# Side-chain chemistry at a minibinder interface with sarcosine oxidase subunit gamma

A surface that mixes arginines with aromatic rings and prolines poses a problem of balance: a binder must accommodate long, charged side chains while shielding the nonpolar groups beside them from water. The gamma subunit of sarcosine oxidase from Jannaschia helgolandensis presented such a site to an 87-residue helical minibinder. All structures and binding effects described here were computed rather than measured, and they may be mistaken.

Target sequence: MSDISITVRPPVGMITLRGDMTALGKATKKVAACALPPMRMSTASDTGRLMWMSPDELMLVCDHSDADRLVADMTQVLGTAFTTVINVSDARQIFDIKGIDTENLLSKLMPVNFDTFAETEVRRTRMAQIPAAIWREGDRWRVMCFRSVALYAEDVLRNAMPVGA

Starting binder: SNEAEKLFKKFLEENFSEEELKGYPESIKYALEFIEKNPKIAKFIIKYYIKVAKKFNLSSEELLETILDVMMEITEEEFKKLIKEDN

In silico complex, binder last:
Amino acid sequence: MSDISITVRPPVGMITLRGDMTALGKATKKVAACALPPMRMSTASDTGRLMWMSPDELMLVCDHSDADRLVADMTQVLGTAFTTVINVSDARQIFDIKGIDTENLLSKLMPVNFDTFAETEVRRTRMAQIPAAIWREGDRWRVMCFRSVALYAEDVLRNAMPVGA
Amino acid sequence: SNEAEKLFKKFLEENFSEEELKGYPESIKYALEFIEKNPKIAKFIIKYYIKVAKKFNLSSEELLETILDVMMEITEEEFKKLIKEDN
């Protein structure tokens, strides 16, 4: 009997931000109340979660209905700075995985040590053969991948489910 | 320069304008440092993910981001598993 659920998330607001991290952090703090996260970490507010994705990229995960407004507001704060702020909600897919033994399921697919995974950590790795990001959101694990591989990602997650649910 | 560096630079030159690459300055810098320090591992990573990109029809941008992320994040344990899976 399996208590694990896998949800193909309805549209989530996802905004990629590239450019000078100090400038980006000031904009995200002012507009979204999210401080610039440390490397491989995230910060959160009522508006959303701001994730460090790479030395050149932050990603703000937010309500889908807020994404275009947040892009516009952050672009205005950044002014003529050499940055890009783009709504990428339609280019990514998020899966929520919840339940008892979820870490055991995910350990079959991802080379991640869940015993030491910090609450605000964001890990860029692979899931089976594809690139993916993973983080915690409340009582759920979130996996994000390119939309181009979303069907493969869903199949892999569901095939890793324990038998007998 | 080593074979992995030539392969990586050729990939960049063939698929991206200079304006597009300005979005990745620190990630490309890190990747070139990784390639210089780990040329055999880097060559394997680049070739492996070119195959993945063909299998899953990833765009050049998706492939670039994948290579940059893997070079930033890969551990020795992950690399050993990758070698086994490629066989």

Each candidate was made from, and compared with, the best design up to that point, called the parent. Residues belong to the binder unless assigned to the target.

## The target's P55 loop and Y152 patch

The first candidate, E26Q+Y49F+E62Q, was predicted to be harmful, and the starting design remained the parent. Q26 kept the backbone hydrogen bond to target D56, and position 49 only grazed the target with either ring. Q62 still lay against target F146 but lacked the glutamate's hydrogen bond to target S148, a loss whose cost could not be separated from the other changes.

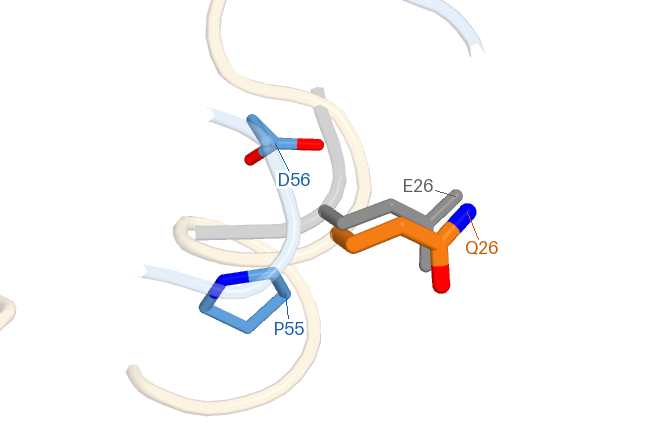
E26Q is shown with the old side chain in gray, the new one in orange, and target P55 and D56 in blue. In every panel, a dashed line is a polar contact in that particular model; a bond that most other predictions lack is treated as absent in the text.

With K22R+F56G, computed binding went down sharply, and the pair was dropped. In the parent, K22 rested on target F82, and the F56 ring of helix 4 sat among target Q129, I130, V149 and Y152. The candidate could not be placed reliably on the target. Glycine removes the whole ring and tends to weaken helices, making it the likelier cause.

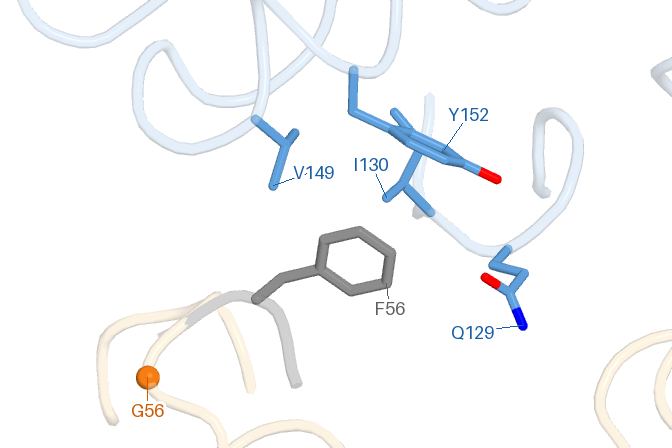
F56G is overlaid on the parent's pose beside target Q129, I130, V149 and Y152.

E26K+M72F was expected to enhance affinity, and this candidate became the parent. In helix 5, M72 had touched target W52 and P55; phenylalanine kept both and also reached target M39. K26 retained its backbone hydrogen bond to target D56 and now leaned against that residue. Broader nonpolar coverage and the removal of a negative charge near an aspartate were both plausible contributors.

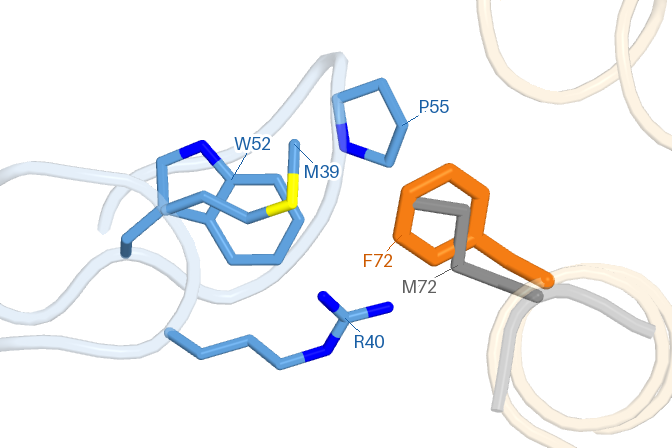
M72F is shown with target M39, R40, W52 and P55.

Y49H+F56M was predicted to be severely damaging and was not kept. Position 49 stayed at the fringe of the interface. M56 still met target V149 and Y152 but no longer reached target Q129 or I130, suggesting that a flexible hydrophobic chain covered this patch less well than a flat ring.

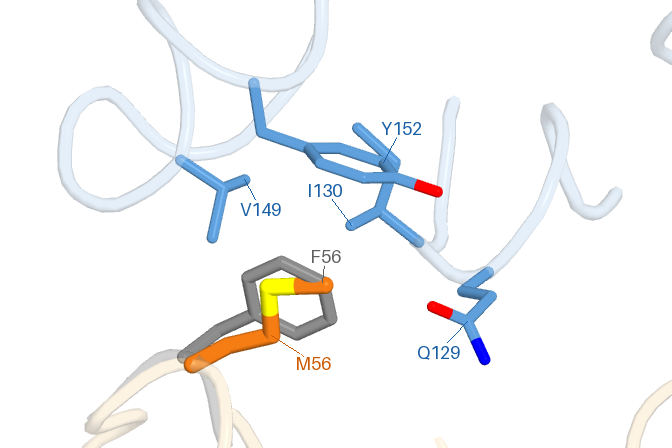
F56M appears beside target Q129, I130, V149 and Y152.

## The surfaces around target D56, F146 and R18

Computed binding went down with K26I+Y30I, leaving the parent in place. Both isoleucines preserved contact with target P55, and I26 kept the backbone hydrogen bond to target D56, so the local contacts did not explain the decline. Farther away, F56 parted from target Q129 and F72 from target M39, which may have reflected a shift in how the binder sat.

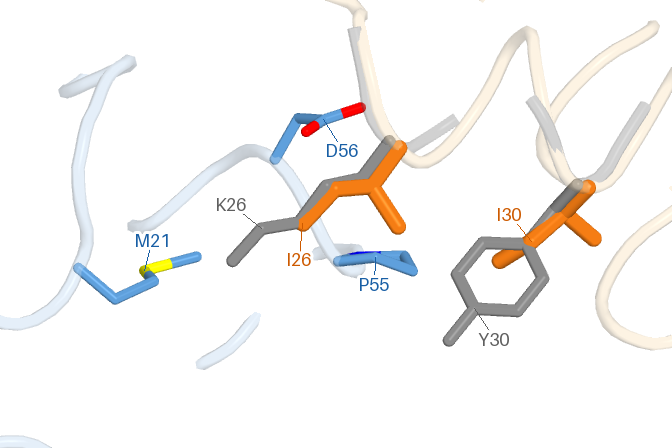
K26I+Y30I is shown with target M21, P55 and D56.

G23T+I50P+E62I was expected to reduce affinity and was set aside. T23 lay against target R18 without the backbone hydrogen bond that glycine had made. I62 stayed on target F146 but could not hydrogen-bond to target S148, and position 50 had no lasting target contact before or after. K22 also lost target F82 and P25 lost target D56, suggesting a looser fit around the end of helix 2.

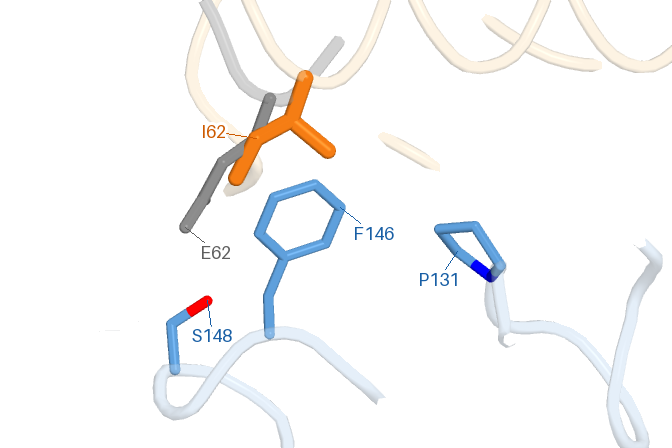
E62I is shown near target P131, F146 and S148.

E20F+G23T+E62I was predicted to be advantageous, and all three swaps were carried forward. Where E20 had made no persistent contact, F20 lay against target R18, an arrangement that can favor a cation–π interaction. T23 hydrogen-bonded to that arginine, paired backbone to backbone with target G19 and touched target T83. I62 remained on target F146, while E65 traded a salt bridge with target R18 for one with target R124. Because the preceding candidate shared G23T+E62I, the difference lay in adding E20F, omitting I50P, or both.

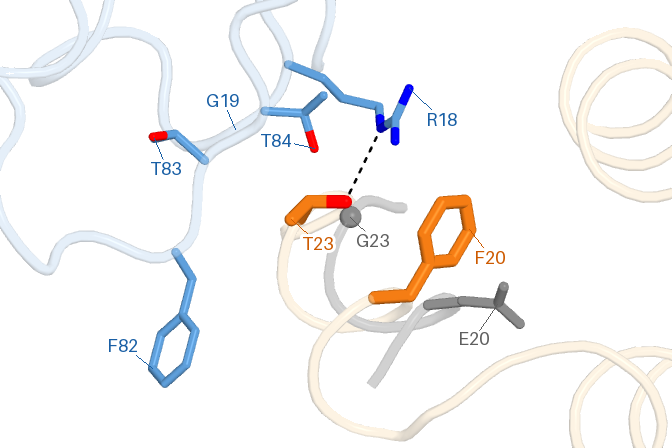
E20F+G23T appears with target R18, G19, F82, T83 and T84.

## The binder's periphery and helix 4

T75S+D86E was predicted to be harmless but brought no clear gain, so the parent was retained. Neither position 75, in a loop, nor position 86, in helix 6, engaged the target consistently with either side chain. Little change was in keeping with conservative swaps outside the interface.

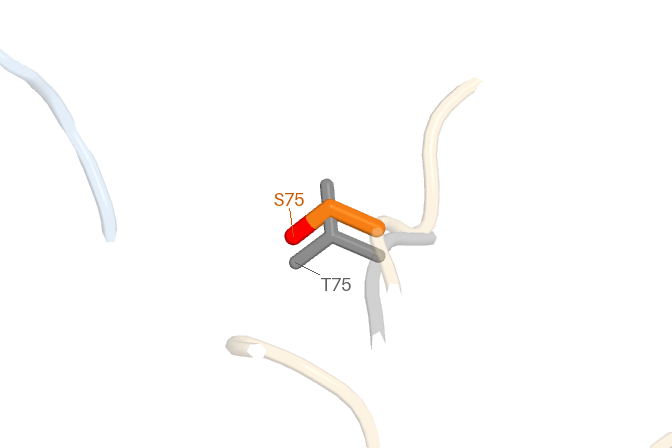
T75S is shown with no target residue near enough to draw.

Computed binding fell with F56E+D69M, and neither swap was adopted. E56 held only target Y152 from the former patch and brought a charge to a largely nonpolar surface. M69 exchanged the salt bridge to target R124 for packing along target R124, T125, R126 and P131. Any benefit from that wider contact apparently failed to offset the losses.

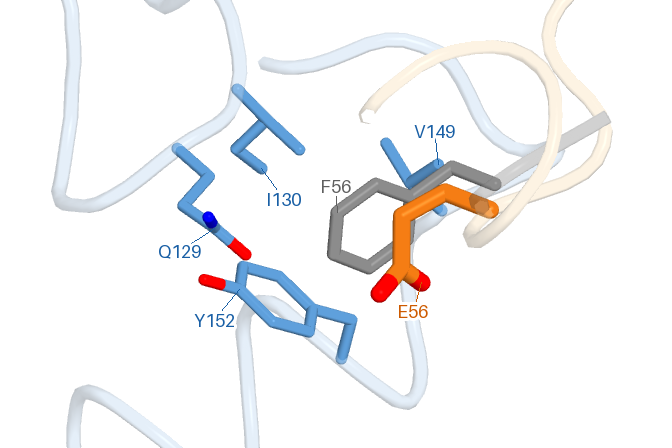
F56E is shown against target Q129, I130, V149 and Y152.

With I41K+I50P, computed binding went up, giving a new parent. Both positions lay in helix 4, and neither made sustained contact with the target before or after. Elsewhere, E73 gained a hydrogen bond to target T125 and L82 left target R126. Proline can bend a helix and might have adjusted the fold, but the contacts offered no direct explanation. The result did show that P50, present in an earlier rejected candidate, was compatible with an improvement.

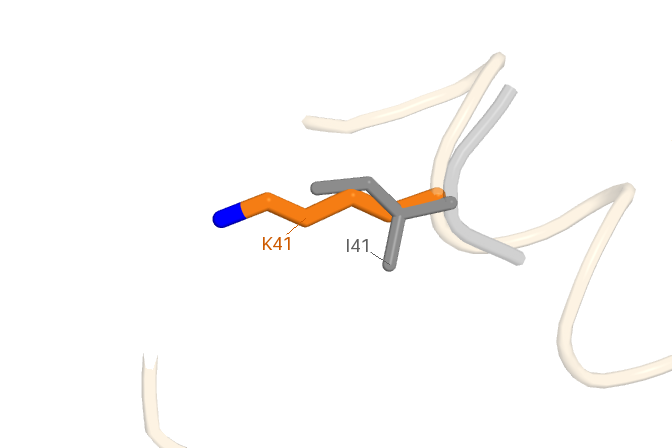
I41K is shown with no target residue within drawing range.

P25E+F56L was expected to reduce affinity greatly and was discarded. P25 had fitted against target G19 and D56, whereas glutamate only brushed the like-charged aspartate. Nearby, target R18 lost its contact with F20 and a hydrogen bond from T23, although the threonine's backbone now bonded to it. L56 reached only target Y152, so two separate parts of the interface had probably suffered together.

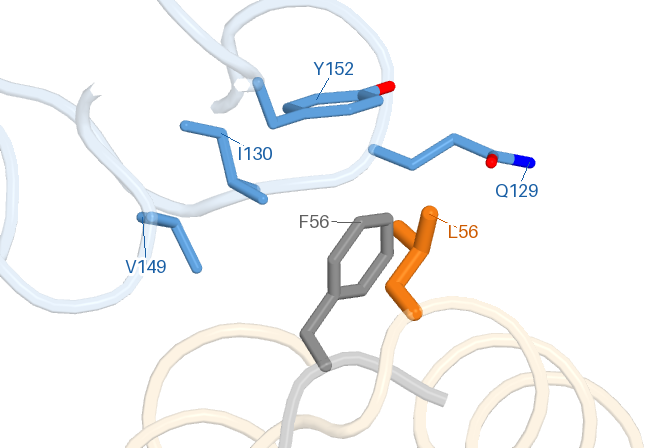
F56L appears with target Q129, I130, V149 and Y152.

## The target's W52 patch, arginines and neighboring loops

F72Y+E78R was predicted to be very harmful, and the parent stood. Y72 kept target W52 and P55 but lost target M39, perhaps because its hydroxyl suited the nonpolar patch poorly. In helix 6, E78 had touched target P111 and formed a salt bridge with target R126. R78 did neither, consistent with repulsion from this arginine-rich surface.

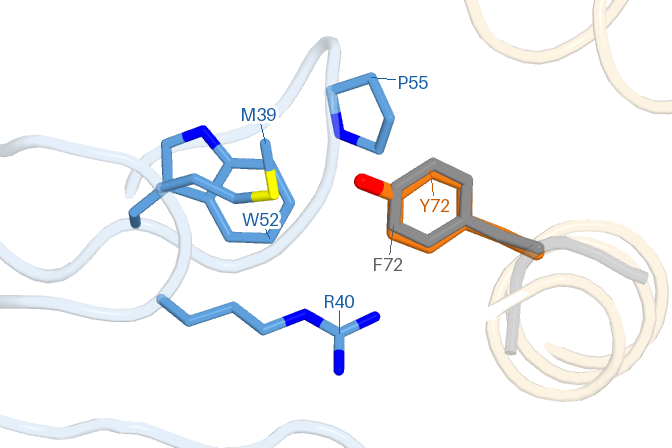
F72Y is shown beside target M39, R40, W52 and P55.

Computed binding dropped steeply for T23V+Y30H+E78D, which was not carried forward. Valine resembles threonine in shape but lacks its hydroxyl; V23 touched target R18 and T83 without the hydrogen bonds to target R18 and G19. H30 lost the tyrosine's contact with target P55, and the shorter D78 kept target P111 but no longer paired with target R126. Each swap removed an interaction, so none could be blamed alone.

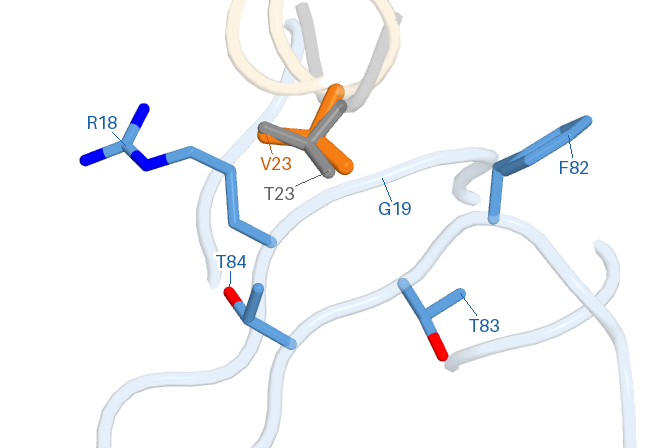
T23V is shown with target R18, G19, F82, T83 and T84.

The candidate T23W+V70D was predicted to be damaging and was rejected. Tryptophan spread across target R18, G19, F82, T83 and T84 and made a backbone hydrogen bond to the arginine. However, the backbone pairing with target G19 disappeared, and E19, F20 and P25 each gave up a contact, as though the large ring had displaced its neighbors. D70 lost the valine's contact with target R126 and formed no salt bridge in return.

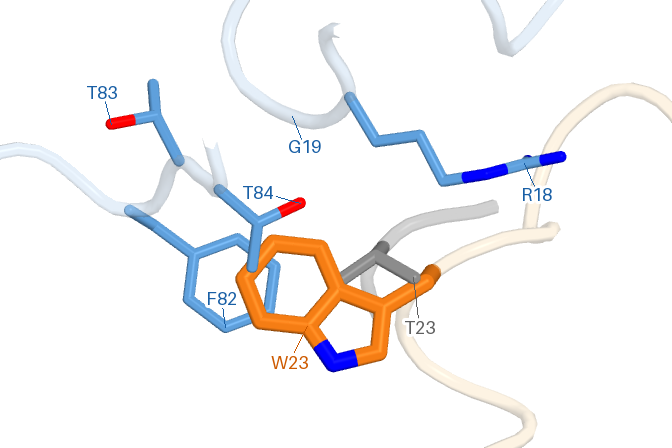
T23W appears among target R18, G19, F82, T83 and T84.

K26I+I62E+F72M was expected to lower affinity substantially, so the parent was unchanged. I26 preserved the backbone hydrogen bond to target D56, and E62 recovered the hydrogen bond to target S148. M72, however, fell short of target M39, and target R18 lost both its F20 contact and its T23 hydrogen bond. The outcome fitted a preference for phenylalanine at position 72, although that swap was never isolated.

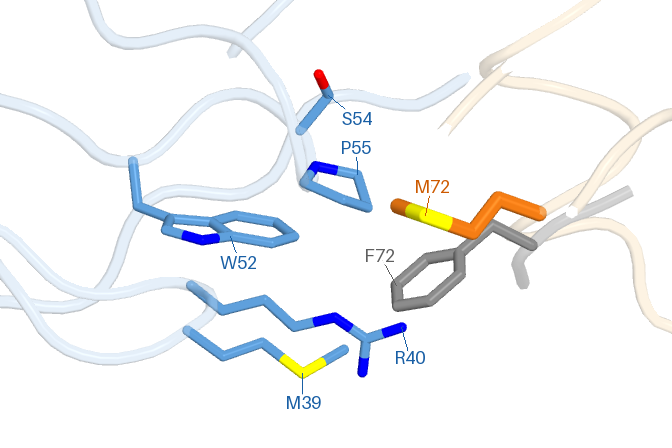
F72M is shown with target M39, R40, W52, S54 and P55.

For T23S+D69S, computed binding went far down, and the pair was not retained. S23 kept the backbone pairing with target G19 but lost the hydrogen bond to target R18 and the contact with target T83, suggesting that threonine's methyl group helped both to pack and to orient the hydroxyl. S69 still touched target R124 but, being neutral, could not replace the aspartate's salt bridge.

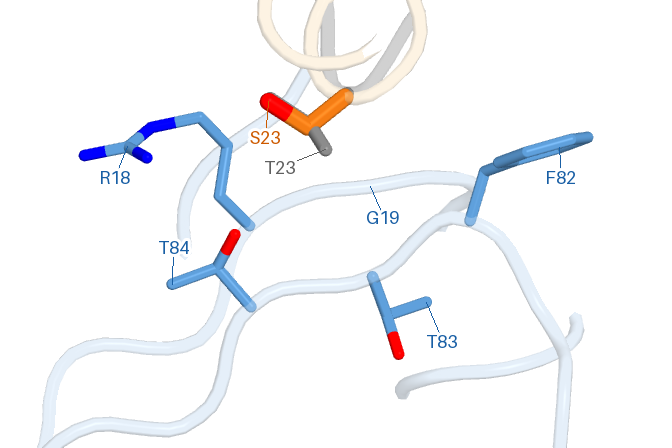
T23S is shown beside target R18, G19, F82, T83 and T84.

K26A+I62E was predicted to be harmful and did not replace the parent. Alanine maintained the backbone hydrogen bond to target D56 but no longer reached target P55. E62 lay against target F146, this time without bonding to target S148, which may have left its charge poorly compensated beside the ring. E73 also lost its hydrogen bond to target T125.

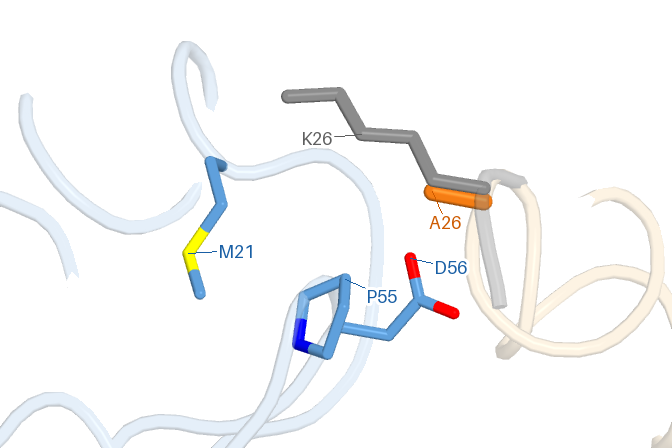
K26A appears with target M21, P55 and D56.

## The interface as a whole

The best design was the parent established by I41K+I50P. It carried E20F+G23T+E26K+I41K+I50P+E62I+M72F, and its computed binding was far above that of the starting design.

Final binder: SNEAEKLFKKFLEENFSEEFLKTYPKSIKYALEFIEKNPKKAKFIIKYYPKVAKKFNLSSEILLETILDVMFEITEEEFKKLIKEDN

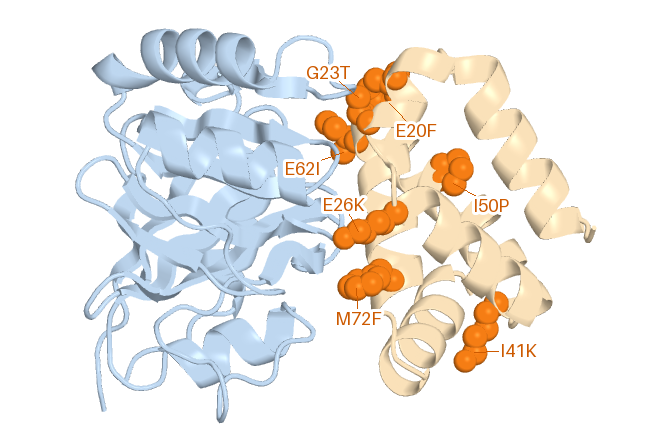
The final complex is shown with the target in pale blue, the binder in pale orange and the side chains that differ from the start as orange spheres.

The predictions favored a binder that covered the target's nonpolar patches with closely fitting side chains: phenylalanine at 56 against target I130, V149 and Y152, phenylalanine at 72 against target M39, W52 and P55, and isoleucine at 62 against target F146. Around target R18 and G19, they favored an aromatic ring at 20 together with threonine at 23, which offered both hydrogen bonding and compact packing. P25, K26, S27 and Y30 held the target's P55–D56 loop, while acidic side chains at 65, 69, 73 and 78 met target R40, R123, R124 and R126.

Because swaps always came in groups, these preferences remained inferences. On that evidence, the predictions argued against removing the ring at 56, using methionine or tyrosine at 72, replacing T23 with valine, serine or tryptophan, neutralizing D69, and shortening E78 or reversing its charge. They favored added packing where it left the surrounding hydrogen bonds and charge pairs largely intact.